# Shaping an antibody interface for a CsbD-like domain

The site on this bacterial CsbD-like domain-containing protein poses a mixed chemical problem. Its helices expose aromatic side chains among charged and polar ones, and the chain ends in a loop bearing both charges. A binder, here an antibody Fv, must cover the nonpolar surfaces without stranding the charges beside them. Nothing here is measured: all structures and outcomes come from structure prediction.

Target: MNWDQIEGKWKQFKGSAKEQWGKLTDDDLDRVEGNKDMLAGRIQEAYGVEKEEAHRQVDEWAAGRSDM

Starting design: VH: QVQLVQSGAEVKKPGSSVKVSCKASGGSFSLYPIGWVRQAPGQGLEWVGSVFPLLDTTNYARKFQGRVTITADKSSNIAYMELTSLRFEDTAVYYCARRDYIFPAPDGRGPVTVKDVWGQGTTVTVSS VL: QSALTQPPSASGSPGQSVTISCTGTYNDIGSNNFVSWYQQHAGKVPKLMIFEVSKRPSGVPDRFSGSKSGNTASLTVSGLQAEDEADYYCSSESSTENTRVFGGGTKLTVL

Predicted structure:
Amino acid sequence: MNWDQIEGKWKQFKGSAKEQWGKLTDDDLDRVEGNKDMLAGRIQEAYGVEKEEAHRQVDEWAAGRSDM
Amino acid sequence: QVQLVQSGAEVKKPGSSVKVSCKASGGSFSLYPIGWVRQAPGQGLEWVGSVFPLLDTTNYARKFQGRVTITADKSSNIAYMELTSLRFEDTAVYYCARRDYIFPAPDGRGPVTVKDVWGQGTTVTVSS
Amino acid sequence: QSALTQPPSASGSPGQSVTISCTGTYNDIGSNNFVSWYQQHAGKVPKLMIFEVSKRPSGVPDRFSGSKSGNTASLTVSGLQAEDEADYYCSSESSTENTRVFGGGTKLTVL
């Protein structure tokens, strides 16, 4: 699934994102509002990973949402 | 770990309908799409369609549009595929399948991998 | 006819390498990286060997590799072994229809 599809359905995907990134709060995920860079920024802050790694994790997670 | 168990074999007459069930156990039912793939005797794999329970969305192969309905019941963790107006060429084994993605810990390192899960198949025979 | 074109058969001797092609459209292969390869032994359910063009699921040996160039994906099986004799199917997502397509399959024979 590409990010444009996830952005439009972010409310449905927040729970899946919380399972993947358990350090993110419900408030963090609400503020993302389907913005890819915001999600990566929250991951970077919460997990102390580099910006490039946070974006890589977001890209991999997105690719896995609808692969059947 | 997720397992998919399908309903038993069916023998149907031309023009009738069949509804195959696919019960998921272990893991989260809604998290990934459930796809339906068929294989006629001696033939290749053919994608029929899918349902994504999280989004309540379906996609169907163009060939089956108008004859197939795929649903998911989140309360029972069962997906269904119904094929109507059956023809002799619909004789096949029908599989449900799901691909679970396994991510490394967010502050760890490691490759993303997958677990591909297939039901055992349901043989549908269309015979007069 | 299948939306993705594969050769109907391929063969090689033990220890050799074989490459199986999978050709589609820009919308089916060229525009995205959702190519998968499945192995199916007779009477068995399909097994995923490659996902996202070139990635291997855990437990798949590294002698199975995948690549893509333009609208053609390739599966290479190196160091052929007798147990590699099976049918192989490529699959991809259509970027415009949110549907999946399979190739017609390739019967791999180990000589």

Numbering is sequential along each chain. Binder residues are marked VH or VL, and unmarked residues belong to the target. Each design is built on and compared with the incumbent, the best design so far.

## VL R100I

VL Arg100 rests against Met68, the target's last residue. For this binder, R100I is predicted to hinder binding. No reliable complex emerges, perhaps because the acidic tail favors a positive neighbor.

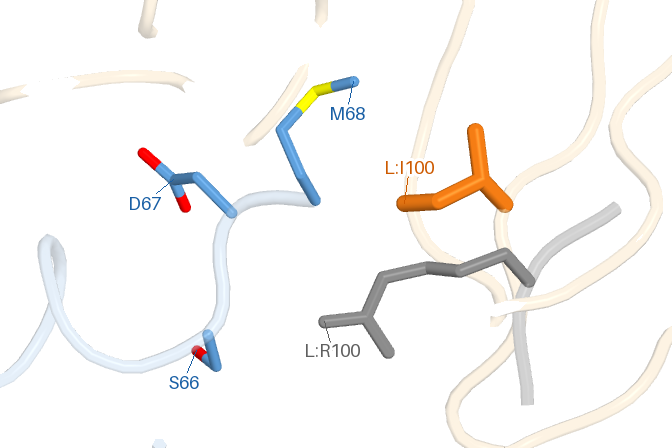
VL R100I near Ser66, Asp67 and Met68, with the old side chain gray, the new one orange and target residues blue. Throughout, dashed lines are the polar contacts of just the one model drawn; only those that persist from model to model count as bonds in the text.

## VH F52G

VH Phe52 lies against Met1, Phe13 and Arg65. Adding F52G is expected to make binding much weaker. The binder cannot be placed with confidence, plausibly because glycine leaves a cavity where the ring joined separate parts of the target.

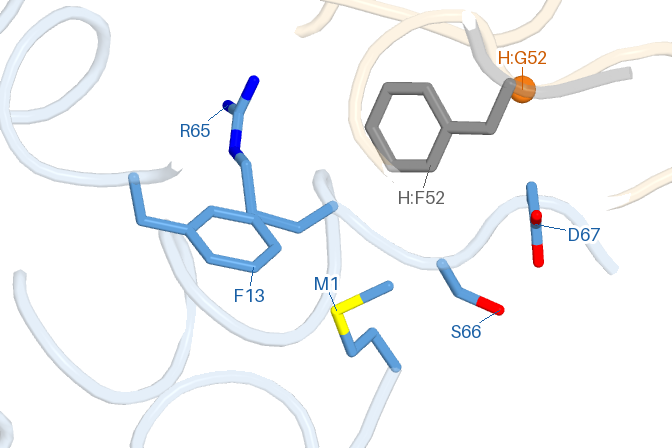
VH F52G near Met1, Phe13 and Arg65.

## VH T57G + A97L

VH Thr57 has no stable target contact, and VH Ala97 grazes Met68. Basically, the pair pushes predicted binding downward. The pose becomes uncertain, leaving it unclear whether glycine's flexibility or leucine's bulk is responsible.

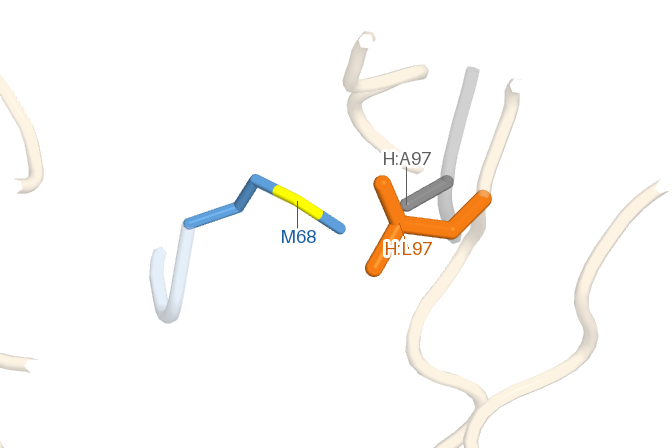
VH A97L beside Met68.

## VH L55I + D107E

VH Leu55 covers Lys9, Gln12 and Phe13, while VH Asp107 touches Tyr47. Together, these replacements are predicted to help binding, and the design becomes the incumbent.

VH Ile55 keeps Lys9 and Phe13. VH Glu107 keeps Tyr47 and forms a salt bridge with Lys23, probably thanks to its longer reach, although neither replacement is tested alone. Asp67 also changes partners, losing bonds to VH Arg99 and VH Tyr101 and gaining one to VH Ser50.

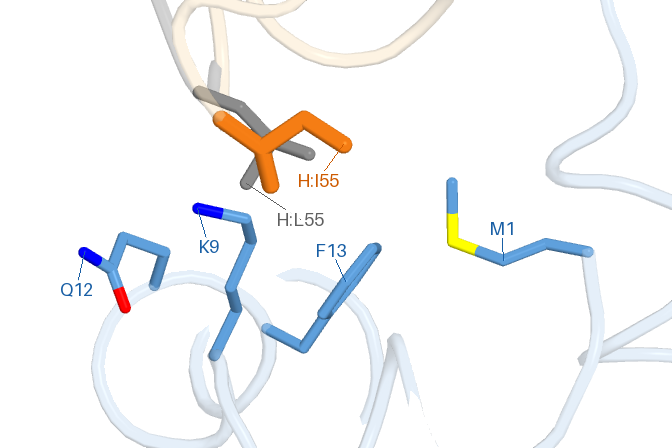
VH L55I near Lys9, Gln12 and Phe13.

## VH L54N + P106Y

VH Leu54 contacts Gln12 and Phe13. VH Pro106 sits against Trp21 and Tyr47, with a backbone hydrogen bond to Gln57. Adding both replacements should make modelled binding far weaker.

VH Asn54 hydrogen-bonds to Ser16 and Glu19 but leaves Phe13, and VH Tyr106 only brushes Tyr47. The new polar bonds apparently cannot repay the lost packing on aromatic rings.

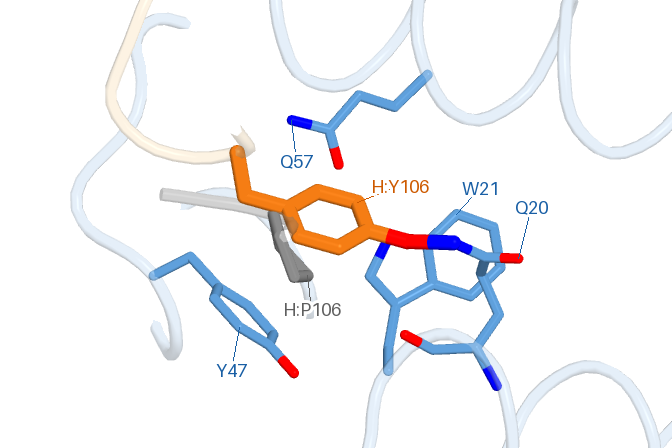
VH P106Y near Trp21, Tyr47 and Gln57.

## VH D116S

VH Asp116 makes only marginal contact with Met68. D116S pushes predicted binding upward and is carried into the incumbent.

The serine has no steady target contact, but VH Pro33 gains Arg65 and Ser66, and framework VH Val37 meets Met68, while some other contacts lapse. Removing a negative charge may let the acidic tail settle between the variable domains.

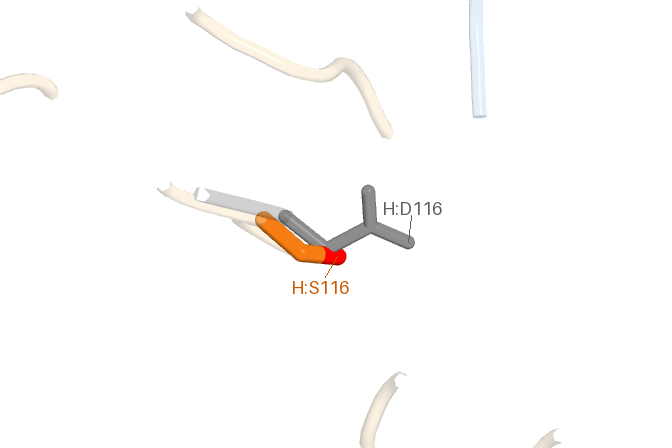
VH D116S, with the old binder laid onto the new pose and no target residue close enough to draw.

## VH F103W

VH Phe103 lies among Gln20, Glu60 and Trp61. For this binder, F103W is predicted to be roughly binding-neutral, so the incumbent stays. Tryptophan keeps those neighbors and hydrogen-bonds to Gln20, suggesting that either ring serves here.

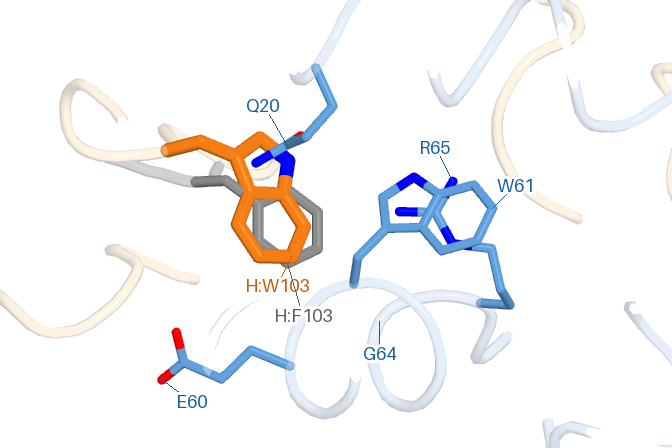
VH F103W near Gln20, Glu60 and Trp61.

## VL N98H

VL Asn98 just reaches Gln5. Adding N98H is expected to make binding little different, and it is not retained. Histidine packs against Gln5, but this contact seems to contribute little.

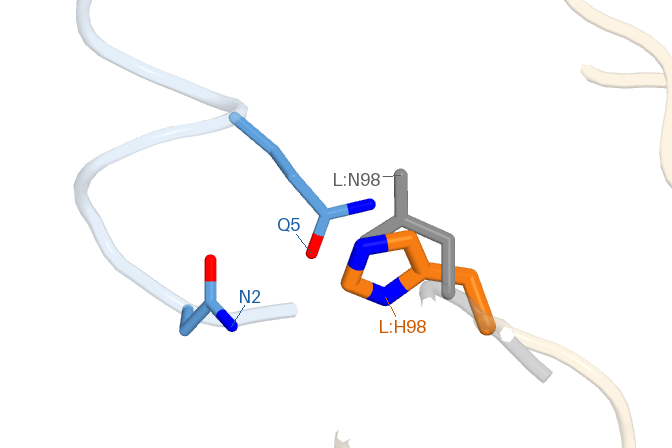
VL N98H near Asn2 and Gln5.

## VH Y101H + F103W + G108A + V112A

VH Tyr101 touches Gly64, VH Phe103 lies among Gln20, Glu60 and Trp61, and VH Val112 touches Glu60. VH Gly108 has no lasting contact. Together, these CDR-H3 replacements push predicted binding upward, giving a new incumbent.

VH His101 and VH Trp103 keep their predecessors' partners, VH Ala108 stays clear of the target, and the backbone of VH Ala112 hydrogen-bonds to Glu60. Salt bridges to Glu53 and Glu60 are lost, while VH Leu31 gains a backbone bond to Arg65. Since F103W alone is neutral, the gain probably involves the other replacements, perhaps through a better-fitting loop.

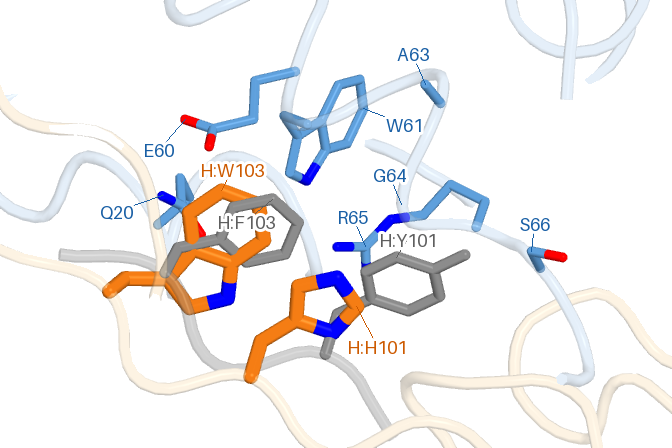
VH F103W and Y101H near Gln20, Glu60, Trp61 and Gly64.

## VL S36W + E93G

VL Ser36 grazes Met68, and VL Glu93 hydrogen-bonds to Ser66 while lying near the like-charged Asp67. For this binder, the pair is predicted to hinder binding severely.

VL Trp36 only skims the tail, VL Gly93 loses contact, and VH Arg99 and VL Arg100 lose hydrogen bonds to the tail. Any relief of repulsion seems outweighed by disruption of this pocket.

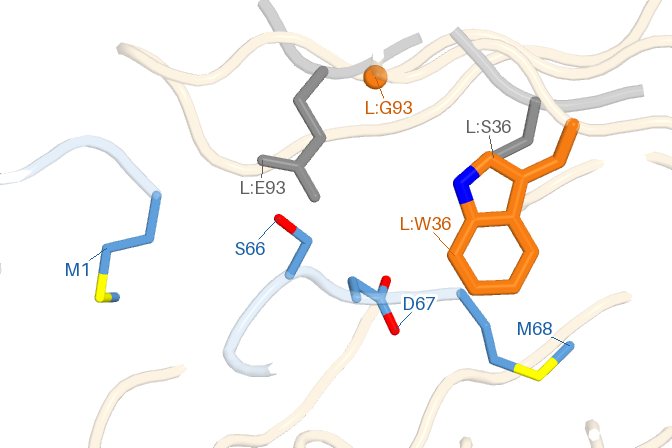
VL E93G and S36W near Ser66, Asp67 and Met68.

## VH I55A

VH Ile55 now packs against Lys9, Gln12 and Phe13. Adding I55A should make computed binding much weaker. Alanine scarcely reaches them, and contacts with Asp67 and Met68 also disappear. A larger hydrophobic side chain here may steady the whole pose.

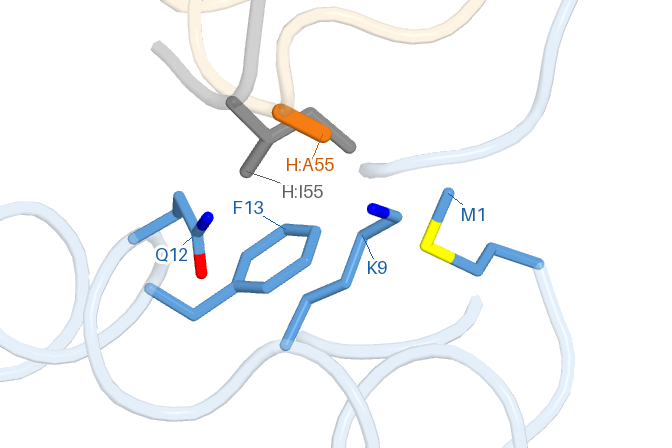
VH I55A near Lys9, Gln12 and Phe13.

## VH F52W + G110D

VH Phe52 spans Met1, Phe13 and Arg65, and the VH Gly110 backbone hydrogen-bonds to Arg56. Basically, this pair pushes predicted binding sharply downward. No trustworthy pose results. Tryptophan may be too large, or the loop may need glycine's backbone freedom.

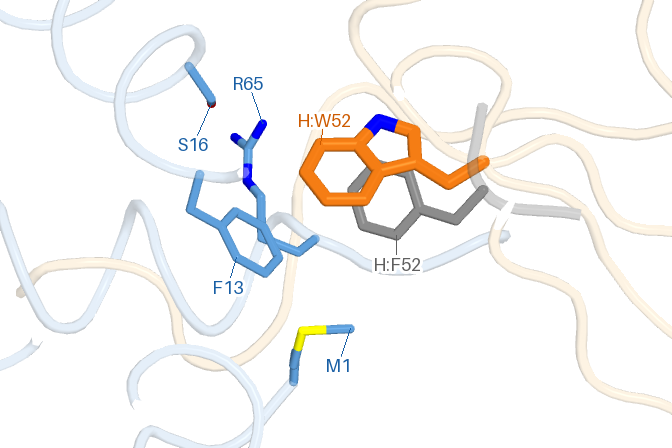
VH F52W near Met1, Phe13 and Arg65, with the variant laid onto the earlier design's pose.

## VH L31I + G35P + H101R + VL S36Y

VH Leu31 contacts Ser16 and Glu19 and bonds to Arg65 through its backbone, while VH His101 touches Gly64. VH Gly35 and VL Ser36 graze the tail. The combination is predicted to hinder binding greatly.

VH Arg101 keeps Gly64, but VH Ile31 and VH Pro35 make only faint contacts, and VL Tyr36 no steady one. VH Tyr32 and VH Pro33 both lose Arg65, suggesting a distorted CDR-H1, though no single cause is isolated.

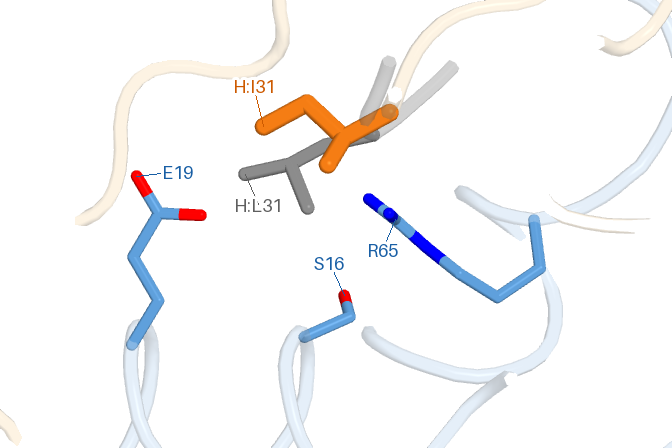
VH L31I near Ser16, Glu19 and Arg65.

## VH F52M + R109N

VH Phe52 contacts Met1, Phe13 and Arg65. VH Arg109 lies along Val49 and Glu53 and hydrogen-bonds to the Gly48 backbone. Adding both replacements is expected to make binding far weaker.

VH Met52 keeps only Met1, VH Asn109 keeps only Glu53, and the Lys23 salt bridge is lost. Methionine lacks the ring's flat face and asparagine lacks arginine's reach, so either could contribute.

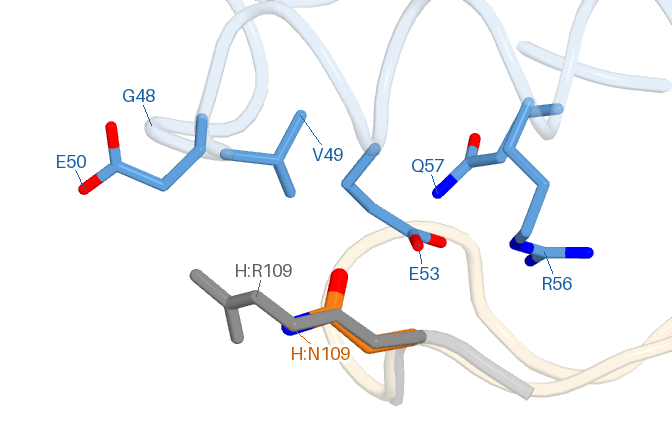
VH R109N near Gly48, Val49 and Glu53.

## VH L31E + I55L + W103F + R109K

VH Leu31 meets Ser16, Glu19 and Arg65, and VH Ile55 covers Lys9, Gln12 and Phe13. VH Trp103 lies among Gln20, Glu60 and Trp61, and VH Arg109 along Gly48, Val49 and Glu53. This set pushes predicted binding downward.

The restored VH Leu55 and VH Phe103 keep those contacts. VH Glu31 gains a salt bridge with Arg65 but sits near Glu19, and VH Lys109 loses Gly48 and Val49. That repulsion and those losses are plausible causes.

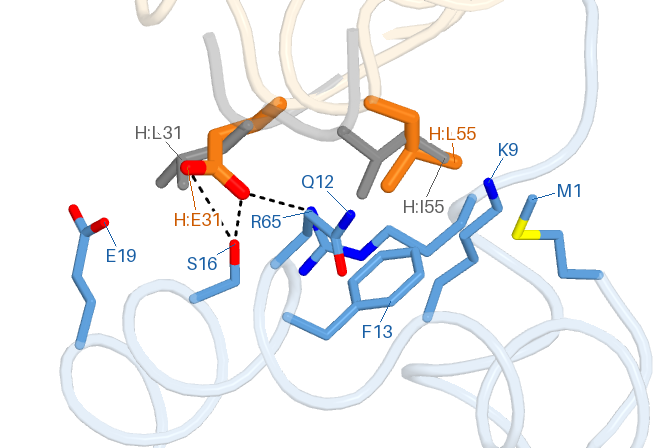
VH I55L and L31E near Phe13, Ser16, Glu19 and Arg65.

## VH P33S

VH Pro33 packs against Arg65, Ser66 and Asp67. For this binder, P33S is predicted to hinder binding. Serine keeps Ser66 and bonds to the Met68 backbone, but Met68 loses VH Val37 and VH Ala97. Proline's rigid ring probably helps seat the tail.

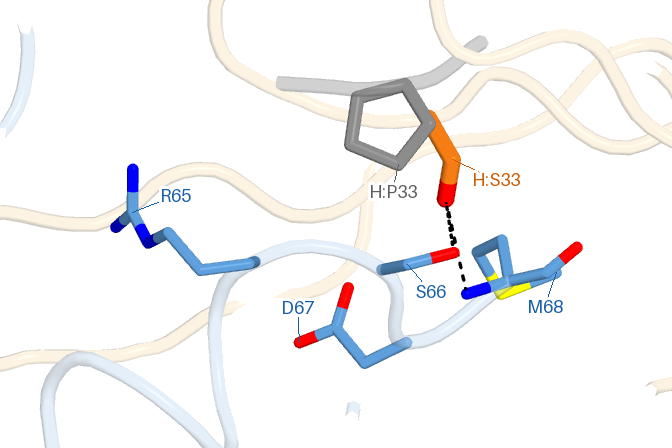
VH P33S near Arg65, Ser66, Asp67 and Met68.

## VH R99N

VH Arg99 lies against Ser66 and Met68 and hydrogen-bonds to the latter's backbone. Adding R99N should make modelled binding weaker. Asparagine bonds to Asp67 instead, and VH Pro33 loses Arg65 and Asp67. A long, positive side chain appears better suited to the chain's end.

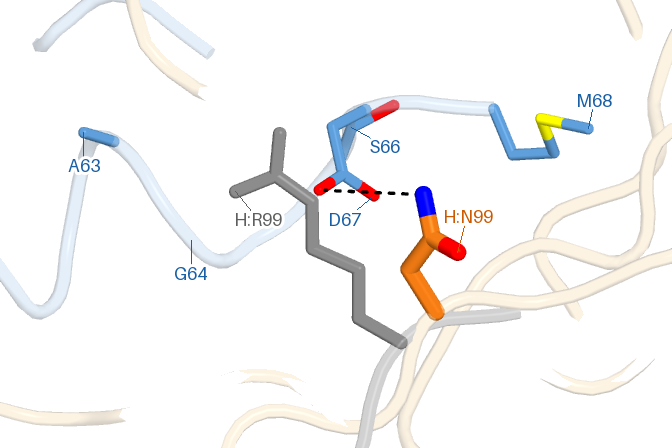
VH R99N near Ser66, Asp67 and Met68.

## VH P33K + I55N + R98F + G110Y

VH Pro33 supports the tail, VH Ile55 covers Lys9, Gln12 and Phe13, VH Arg98 grazes Asp67, and the VH Gly110 backbone bonds to Arg56. Together, the replacements push predicted binding steeply downward. No dependable pose remains, consistent with the earlier sensitivity of VH Pro33 and VH Ile55, although the cause cannot be assigned.

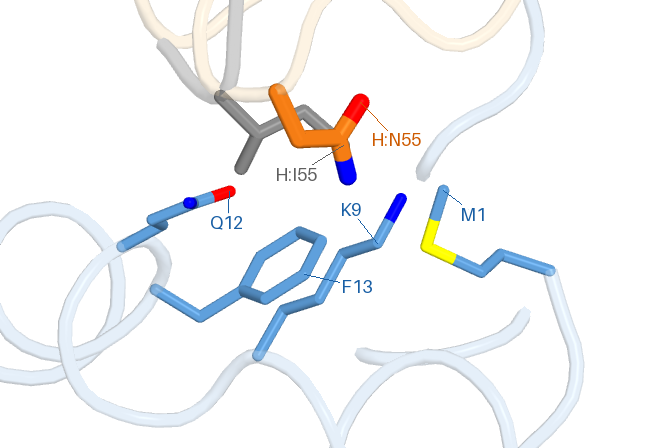
VH I55N near Lys9, Gln12 and Phe13.

## The resulting design

The best design carries VH L55I + Y101H + F103W + D107E + G108A + V112A + D116S, with VL unchanged. Its modelled interface is confident, and its predicted binding is far better than that of the starting design.

Final design: VH: QVQLVQSGAEVKKPGSSVKVSCKASGGSFSLYPIGWVRQAPGQGLEWVGSVFPLIDTTNYARKFQGRVTITADKSSNIAYMELTSLRFEDTAVYYCARRDHIWPAPEARGPATVKSVWGQGTTVTVSS VL: QSALTQPPSASGSPGQSVTISCTGTYNDIGSNNFVSWYQQHAGKVPKLMIFEVSKRPSGVPDRFSGSKSGNTASLTVSGLQAEDEADYYCSSESSTENTRVFGGGTKLTVL

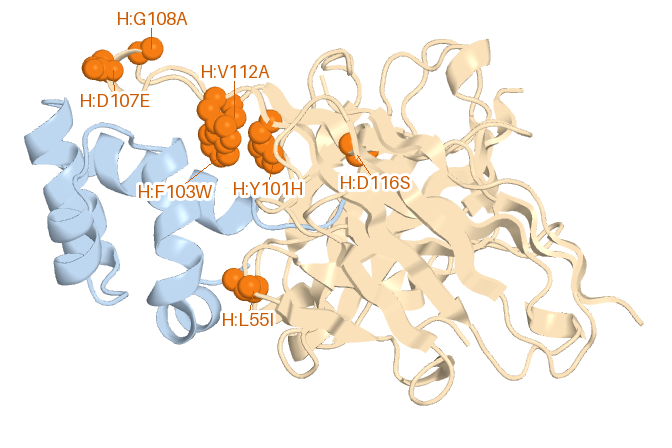
The final complex, with the target pale blue, the binder pale orange and side chains that differ from the start as orange spheres.

## What the target asks of a binder

Around Phe13, the predictions favor hydrophobic cover: phenylalanine at VH 52, leucine at VH 54, and isoleucine or leucine at VH 55. Along CDR-H3, they favor an aromatic ring at VH 103 against Trp61 and, with evidence only from combined replacements, VH Pro106 against Trp21 and Tyr47, VH Glu107 reaching Lys23, VH Arg109 reaching Gly48, and glycine at VH 110.

The acidic tail is best received by VH Pro33, VH Arg99 and VL Arg100, with neutral serine in place of aspartate at VH 116. The predictions argue against shrinking the side chains over Phe13 or removing those arginines. More tentatively, they disfavor bulky additions around Met68 and trading close packing for new polar bonds.